The target was a bacterial YdhG-like domain-containing protein. Its site comprised a proline-bearing loop, the stretch of chain that follows it, and the alanine-rich face of a helix near the C-terminus.

Target sequence: MTNRNPDVDAWFATYENPQKDLVQAVRNVMLAADSRLGEVIKWKAPTFVYKGNVASFFPRATRHVTLMFHTGASLPDPQGIFSGEGETGRSVQIADRADLDAKSEALQGLVRAWIAARDGSN

Starting antibody Fv: VH: QVQLQESGPGLVKPSQTLSLTCSFSGFSLNRYGIGVGWIRQPSGKGLEWLAHINHDGSTYYNPSLKSRLTISKDTSKNQVSLKITSVTAADTAVYFCAHIFSKTGVIAYWGQGTLVTVSS VL: DIQMTQSTSSLSASVGDRVTITCRASQSIRARLNWYQQKPGKAVKLLIYYYVVPNSGVPSRFSGSGSGTDYTLTISSLQQEDFATYFCQQGYDRVLTFGQGTKLEIK

A model of the two together, with the target as the first chain:
């Protein structure tokens, strides 16, 4: 994928977590949504970016892969994969590979909605 | 699994008040940015948004109809109700309840609809 | 009110055809354009939101495009199950409005 960042690859090289392979799989699903989605390290975690911060991994979670959408309340979630009730943030928890497969289309829809909203605003 | 079910009177006489209830499951109306609302469709015609009510109780009404509309919620029962006063034959339609992402205006889930006929 | 206009009320096509349905807003709606499919006797379905994002389970032959005031729904190769009425809807302001609908019929 042309939207990978070597700094994120380096972060994974030293990352120790039982869910490491699943975090990498979620990363690949997110990056495959649109070639314009980028990634950086922010807050000591992989963070997806496009004209703002889309989502960051919560790297200490060990029971699920947790992806934090910092302003997820502003995104439509027609498949209902978000957790959280507050005014701004939402999270997605992914338990295993089968759960990722079930949620992949919805995750990519969230990325595409973010990009469409930012591009349509210009 | 999100589900929305409309219930209404089927038949209403002119000048009376039409009352509709939407019972829903699979989501919470307490969640920030969620709304439930009503869209209608007269036979052979297009879709017309009527109203929706958000998680925080904020209400939004179709301006051409707002003097006749009242939307309310009962969060403890997972229900949203619509009243339309002073009905005429023009109010004969299929009435849909829908889940709306209120900050984005996306109407994600629709009920099957219930027919209401206004006739003497 | 933001008016949504679908200038074609009815469109005839054959299976396998490429079909385009257009929608125009009376002012810029900044990508807040959604498409719905309605078949007789079935629930209305969200097809595309934010003018380009397909809902889950929507076949890849459906796509959206547009900008500002002008939006298009495209079916790249029409299938028998795609004969339906298609509505656009703006979600830009708090007053939601629909286009009049475009009925897609078998030629």
């Amino acid at each position: 994928m042309t939207n990978r960042n070597p700094d994120v690859d380096a972060w994974f090289a030293t990352y120790e977590n039982p869910q490491k392979d699943l975090v990498q799989a979620v990363r690949n699903v997110m990056l495959a949504a649109d070639s314009r989605l980028g990634e950086v390290i922010k807050w000591k975690a992989p963070t997806f970016v496009y004209k703002g911060n889309v989502a960051s991994f919560f790297p200490r979670a060990t029971r699920h892969v947790t992806l934090m959408f910092h302003t997820g309340a502003s995104l439509p979630d027609p498949q209902g994969i978000f957790s959280g009730e507050g005014e701004t943030g939402r999270s997605v928890q992914i338990a295993d590979r089968a759960d990722l497969d079930a949620k992949s289309e919805a995750l990519q829809g969230l990325v595409r909605a973010w990009i469409a909203a930012r591009d349509g605003s210009n | 699994q999100v589900q929305l079910q409309e219930s209404g009177p089927g038949l209403v006489k002119p000048s009376q008040t039409l009352s509709l209830t939407c019972s829903f499951s699979g989501f919470s109306l307490n969640r920030y940015g969620i709304g439930v609302g009503w869209i209608r469709q007269p036979s052979g015609k297009g879709l017309e948004w009527l109203a929706h009510i958000n998680h925080d109780g904020s209400t939004y009404y179709n301006p051409s109809l707002k003097s006749r509309l009242t939307i309310s919620k009962d969060t403890s029962k997972n229900q949203v109700s619509l009243k339309i006063t002073s009905v005429t034959a023009a109010d004969t339609a299929v009435y849909f309840c829908a889940h709306i992402f209120s900050k984005t205006g996306v109407i994600a889930y629709w009920g099957q609809g219930t027919l209401v006929t206004v006739s003497s | 009110d933001i008016q949504m206009t679908q200038s074609t009320s009815s469109l005839s096509a054959s299976v396998g055809d490429r079909v385009t349905i257009t929608c125009r807003a009376s002012q810029s709606i900044r990508a807040r354009l959604n498409w719905y499919q309605q078949k007789p006797g079935k629930a209305v379905k969200l097809l595309i939101y934010y003018y380009v994002v397909p809902n889950s389970g929507v076949p890849s032959r459906f796509s959206g495009s547009g900008s500002g005031t002008d939006y298009t729904l495209t079916i790249s190769s029409l299938q028998q199950e795609d004969f339906a009425t298609y509505f656009c809807q703006q979600g830009y302001d708090r007053v939601l409005t629909f286009g009049q609908g475009t009925k897609l019929e078998i030629k």

All structures here were predicted, and every verdict on binding was computed from them rather than measured. Numbering is sequential along each chain; binder residues are marked VH or VL, and unmarked residues are the target's.

At the outset, CDR-H3 and the VL framework gathered around P76 and P78. CDR-L2 lay along the helix, and CDR-H1 met the segment from F82 to R90.

The first round tried VL N55S in CDR-L2, where the asparagine hydrogen-bonded to Q79. Predicted affinity held after the swap, and the starting design remained the incumbent. The serine gave up that bond and only grazed E105, suggesting that the bond was worth little.

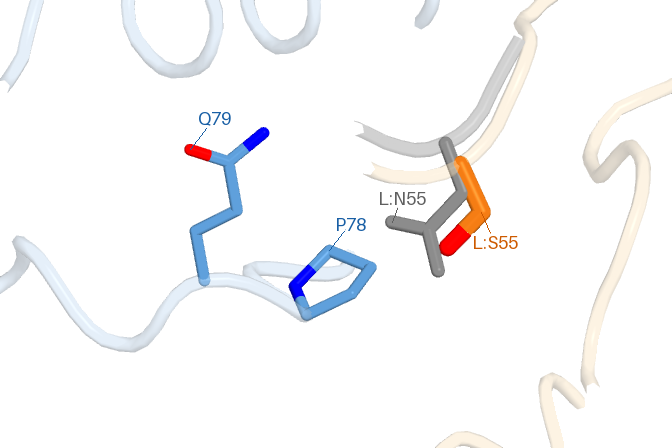
VL N55S near P78 and Q79, with the old side chain gray, the new one orange and target residues blue. In every panel, a dashed line is a polar contact in that particular model; the text counts only contacts that most of the models share.

Round two tried VL Y49L, at a framework tyrosine resting against P76 and P78. Predicted binding went down, and the swap was dropped. Leucine reached only P76; VL N55 picked up P78, but VH Y32 lost its backbone hydrogen bond to E85. Aromatic faces stack well on proline rings, and a branched side chain probably could not span both.

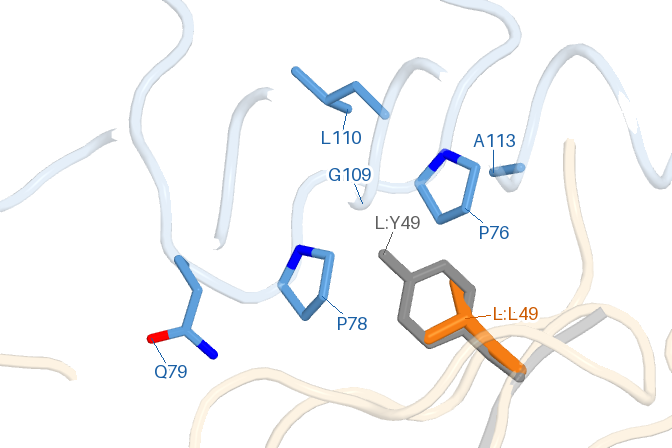
VL Y49L beside P76, P78 and A113.

Round three made VL V95P in CDR-L3, where valine had no lasting contact with the target. If adopted, the swap was predicted merely to match the incumbent, which stayed. Proline likewise stood clear of the target, the likely reason for the indifference.

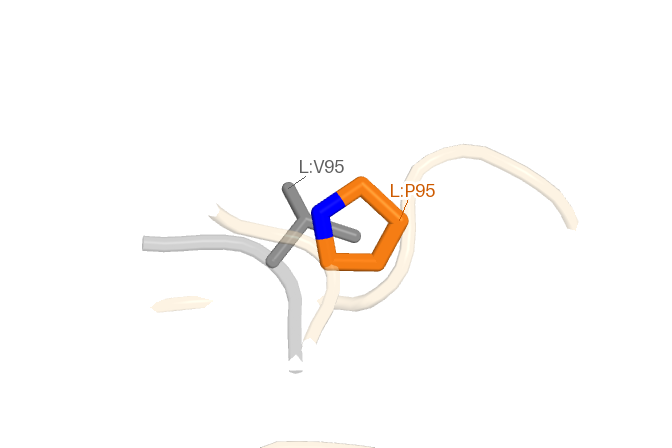
VL V95P, with no target residue near enough to draw.

Round four brought VL V53P to CDR-L2, whose valine lay against G109, R112 and A113. Placed in the incumbent, the swap shifted predicted binding sharply for the worse and was discarded. No reliable bound arrangement emerged, so new contacts could not be read. Proline restricts the backbone and lacks an amide hydrogen, and may have distorted the loop.

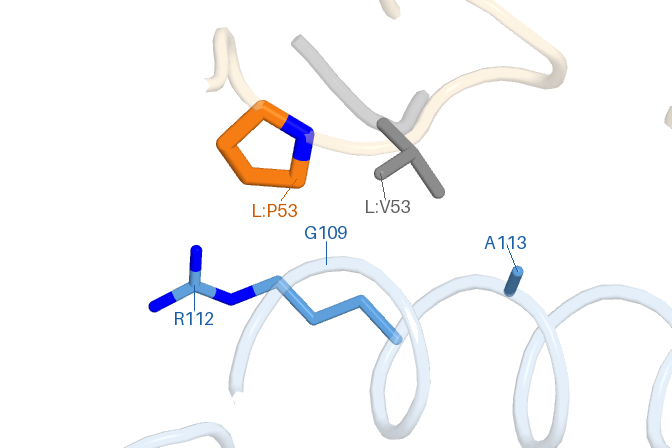
VL V53P opposite G109, R112 and A113.

Round five paired VL R30K in CDR-L1 with VL Y51G in CDR-L2. The arginine had touched S121 and hydrogen-bonded to its backbone, while the tyrosine leaned on A116. Carrying both swaps, the binder was expected to attach about as firmly, and neither was kept. Lysine settled against G120 and glycine made no steady contact, so the old contacts appeared dispensable in this setting.

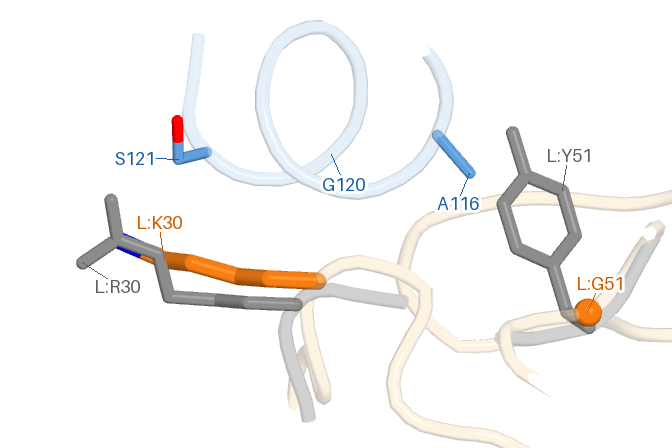
VL R30K and VL Y51G with A116, G120 and S121.

Round six combined VL Y49L with VL V53A, changing the ring over P76 and P78 and the valine against G109, R112 and A113. Relative to the incumbent, computed affinity was greatly lowered, and the pair was rejected. The binder could not be placed with confidence. Since the leucine alone had cost less, trimming the valine probably removed a further support.

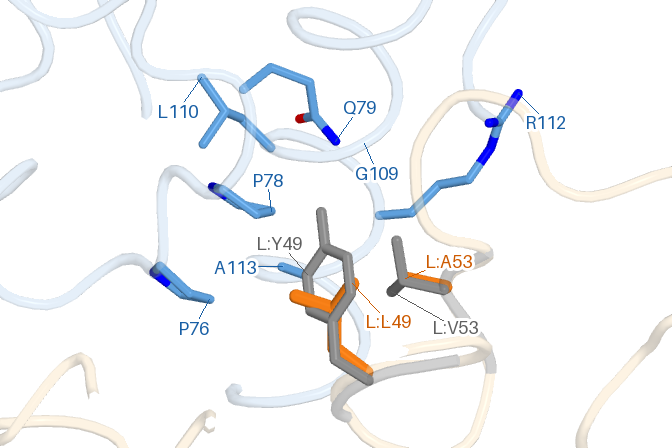
VL Y49L and VL V53A among P76, P78, G109, R112 and A113.

Round seven tried VL A31S in CDR-L1, where alanine just brushed A116 and G120. The swap resulted in much the same predicted affinity, and the incumbent stood. Serine met G120 and hydrogen-bonded to its backbone, a gain that perhaps only repaid the cost of taking its hydroxyl out of water.

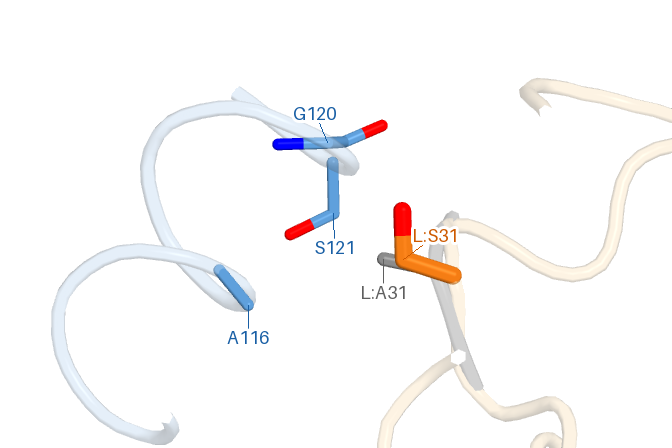
VL A31S near A116, G120 and S121.

Round eight returned to the tyrosine over P76 and P78 with VL Y49F. Modelled binding stayed put, and tyrosine was retained. Phenylalanine covered both prolines, as leucine had not, implying that the ring mattered and the hydroxyl added little.

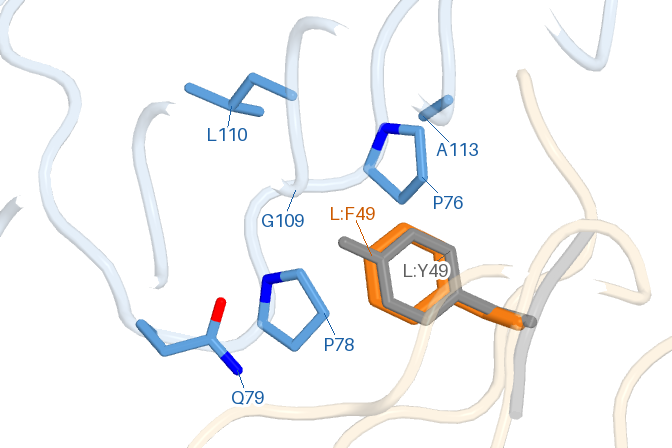
VL Y49F beside P76, P78 and A113.

Round nine introduced VH V106R in CDR-H3, where valine sat against P76. Had the swap gone ahead, it would have displaced an incumbent predicted to be much the better binder. The variant yielded no trustworthy pose. A long, charged side chain presumably suited this close, nonpolar contact poorly.

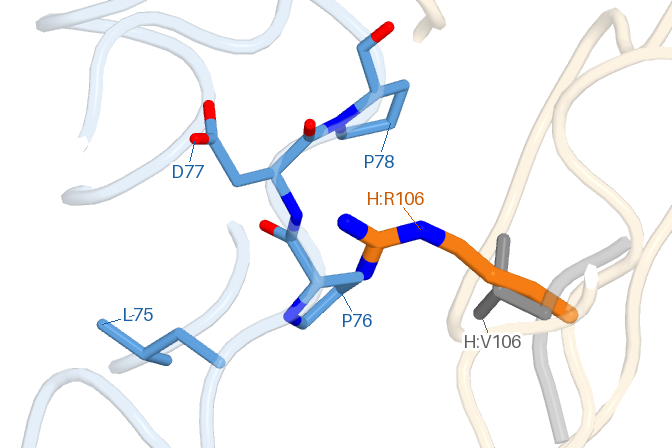
VH V106R overlaid on the earlier design's pose, with L75, P76, D77 and P78.

Round ten joined VH Y109W to VL V53Y. The CDR-H3 tyrosine had pressed on P78 and hydrogen-bonded to its backbone, and the valine faced G109, R112 and A113. Set into the incumbent, the pair moved predicted binding steeply downward and was abandoned. The complex had no dependable geometry. Crowding by the larger rings was plausible, but neither swap was tested alone.

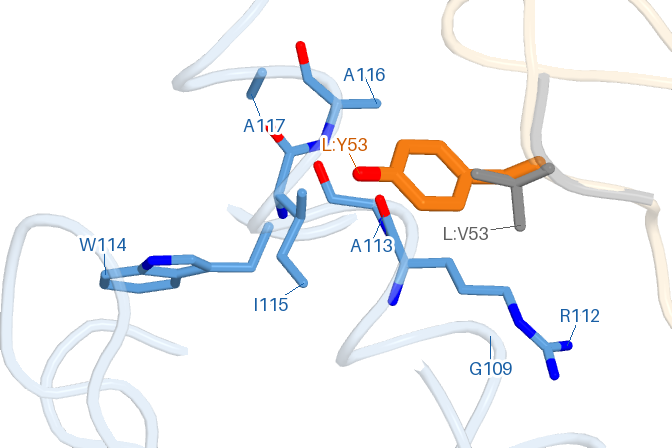
VL V53Y overlaid on the earlier design's pose, near G109, R112, A113 and A116.

Round eleven tried VL A31N, at the alanine that skimmed A116 and G120. With asparagine there, the binder was predicted to attach more firmly, and it became the incumbent. The new residue hydrogen-bonded to the backbone of A116. In addition, VL R32 bonded to the backbone of A117, VL R30 met G120, and VH T104 reached L75. Carbonyls at a helix end often lack partners, and asparagine may have reached one that the shorter serine missed.

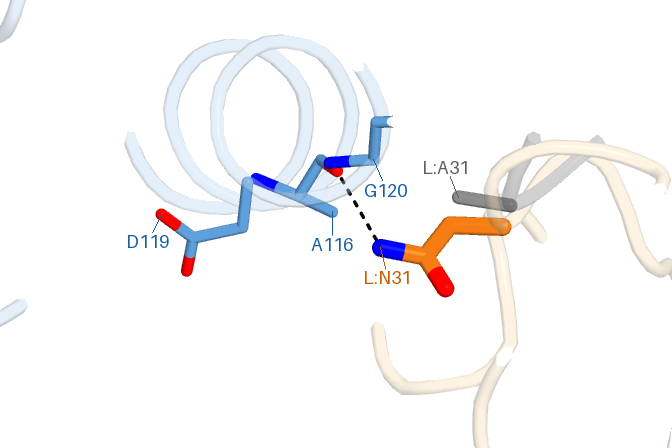
VL A31N with A116, D119 and G120.

Round twelve concerned VL Y51F, at the tyrosine lying on A116. Against the new incumbent, computed affinity was neither appreciably raised nor lowered, and the swap was left behind. Phenylalanine kept the A116 contact, so the hydroxyl seemed to contribute little at this stage.

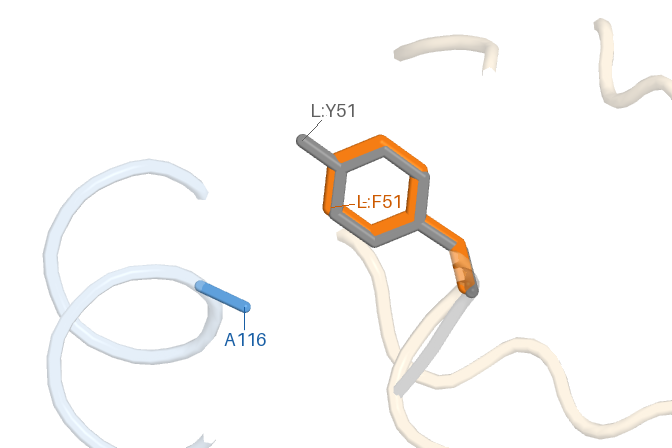
VL Y51F next to A116.

Round thirteen coupled VH F101H with VL V53Y. The CDR-H3 phenylalanine had covered P76, D77 and P78, while the valine faced the helix. As a result of these swaps, predicted affinity fell heavily, and the incumbent stayed. No credible pose was found. Both pairs containing VL V53Y had now fared badly, casting suspicion on bulk there, although the more polar histidine could also have weakened the hold on the prolines.

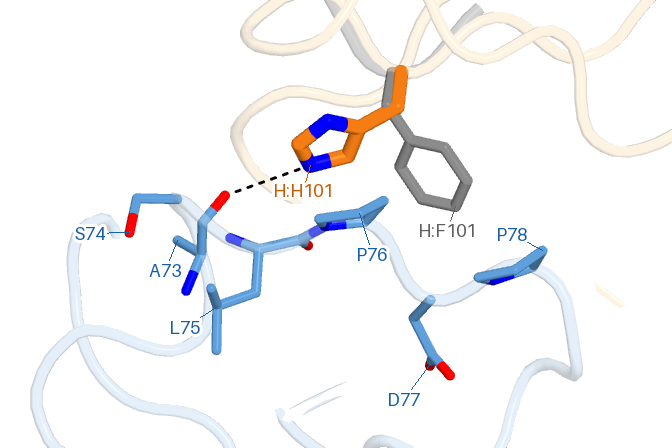
VH F101H beside S74, P76, D77 and P78.

Round fourteen made VH A108W, at a CDR-H3 alanine tucked against P78. Expected binding went far down, and alanine was kept. The variant's position on the target was left uncertain. Most likely the indole could not fit where a methyl group had sat.

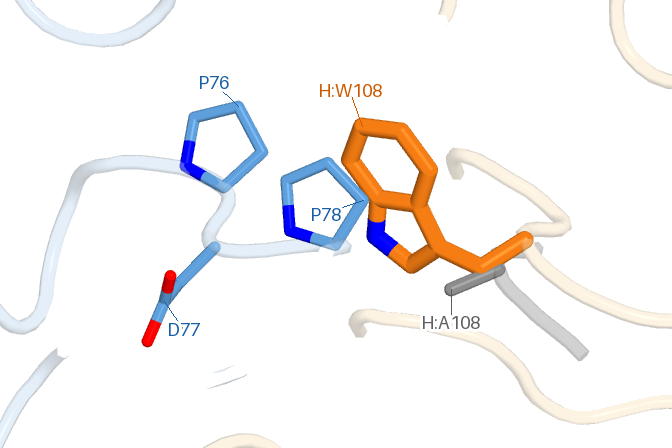
VH A108W with P76, D77 and P78.

Round fifteen tried VL Y50V in CDR-L2, where tyrosine touched P76, A113, A116 and A117. With this swap in place, the prediction ran, the incumbent would be outperformed, and so the variant succeeded it. Valine touched only A116 and A117, while VH K103 gained contact with S74 and VH T104 let go of L75. The contacts alone did not explain the gain; a compact side chain may have let the Fv seat more comfortably.

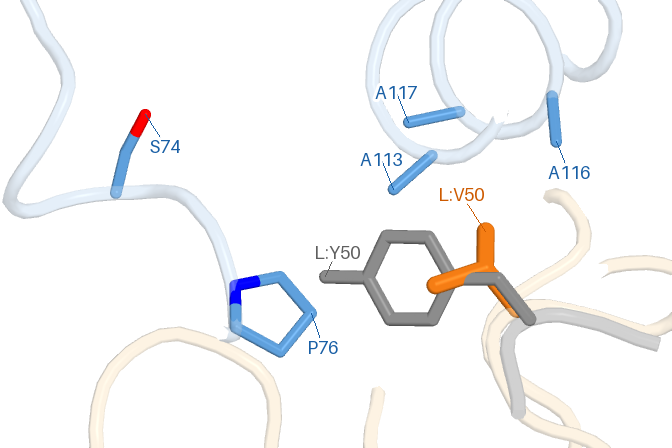
VL Y50V among S74, P76, A113, A116 and A117.

Round sixteen paired VH Y32P in CDR-H1 with VH K103H in CDR-H3. The tyrosine had rested on G86 and E87, its backbone hydrogen-bonding to R90 and to the backbone of E85, and the lysine lay against S74. Placed in the incumbent, the pair shifted modelled binding favorably, and both were carried forward. Histidine stayed on S74. Proline kept the E87 contact and the R90 bond but lost G86 and the E85 bond, and VH R31 no longer packed against F82. A stiffer CDR-H1 or a better fit at S74 might have helped, but the two could not be separated.

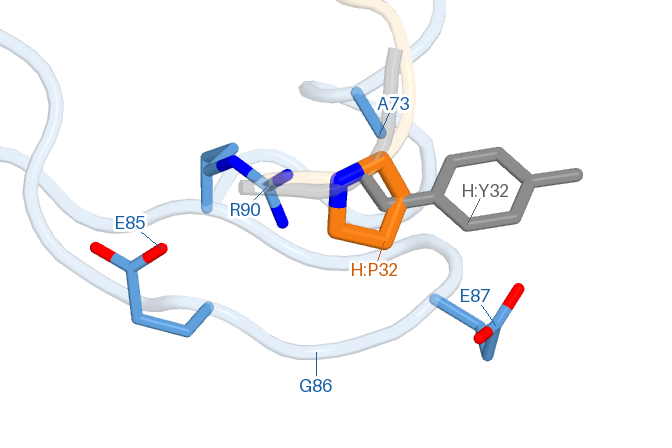
VH Y32P near E85, G86, E87 and R90.

Round seventeen combined VH H103I with VL Y51W. The histidine touched S74, and the tyrosine on A116 by now also hydrogen-bonded to D119. Carrying these swaps, the binder was predicted to attach far less firmly, and both were declined. Isoleucine still met S74, tryptophan still met A116, and VL L46 gained contact with P78. However, the tyrosine's bond to D119 was gone, as was the bond from VL N31 to A116. The indole may have disturbed the helix end, though the isoleucine could not be cleared of a share.

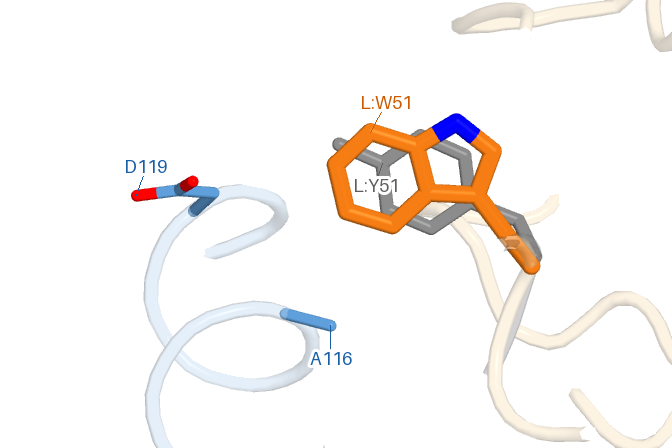
VL Y51W beside A116 and D119.

The best design was therefore that of round sixteen, carrying VL A31N, VL Y50V, VH Y32P and VH K103H. It was predicted to bind far better than the starting Fv, with a confidently modelled interface.

Final design: VH: QVQLQESGPGLVKPSQTLSLTCSFSGFSLNRPGIGVGWIRQPSGKGLEWLAHINHDGSTYYNPSLKSRLTISKDTSKNQVSLKITSVTAADTAVYFCAHIFSHTGVIAYWGQGTLVTVSS VL: DIQMTQSTSSLSASVGDRVTITCRASQSIRNRLNWYQQKPGKAVKLLIYVYVVPNSGVPSRFSGSGSGTDYTLTISSLQQEDFATYFCQQGYDRVLTFGQGTKLEIK

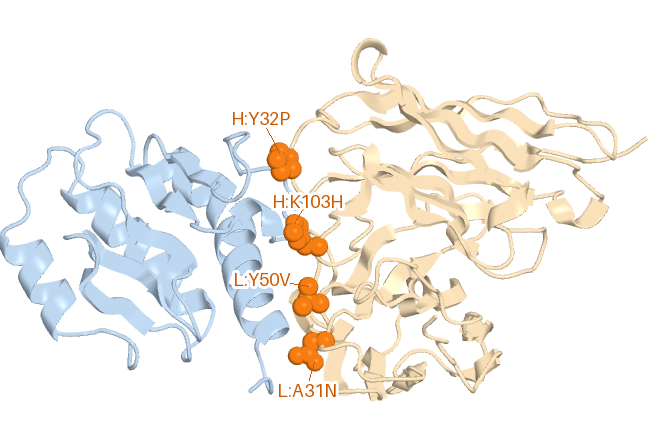
The whole final complex, with the target pale blue, the binder pale orange and side chains that differ from the start as orange spheres.

For this target, the predictions favored a close, largely nonpolar enclosure of P76 and P78, supplied by VH F101, VH T104, VH V106, VH A108, VH Y109 and VL Y49. VL position 49 called for an aromatic ring, with tyrosine and phenylalanine serving alike. Along the helix, they favored compact valines at VL positions 50 and 53, and asparagine at VL position 31, which in the final model bonded to the backbones of A116 and D119. VL R32 and VL Y51 added hydrogen bonds nearby. Elsewhere, VH R31 bonded to the backbones of F82 and G84 and formed a salt bridge with E85, though it was never varied, and VH P32 and VH H103 were favored as a pair.

The predictions argued against arginine at VH position 106, tryptophan at VH position 108, leucine at VL position 49 and proline at VL position 53. On the weaker evidence of paired swaps, they also discouraged shrinking or enlarging VL V53, and combining tryptophan at VL position 51 with isoleucine at VH position 103.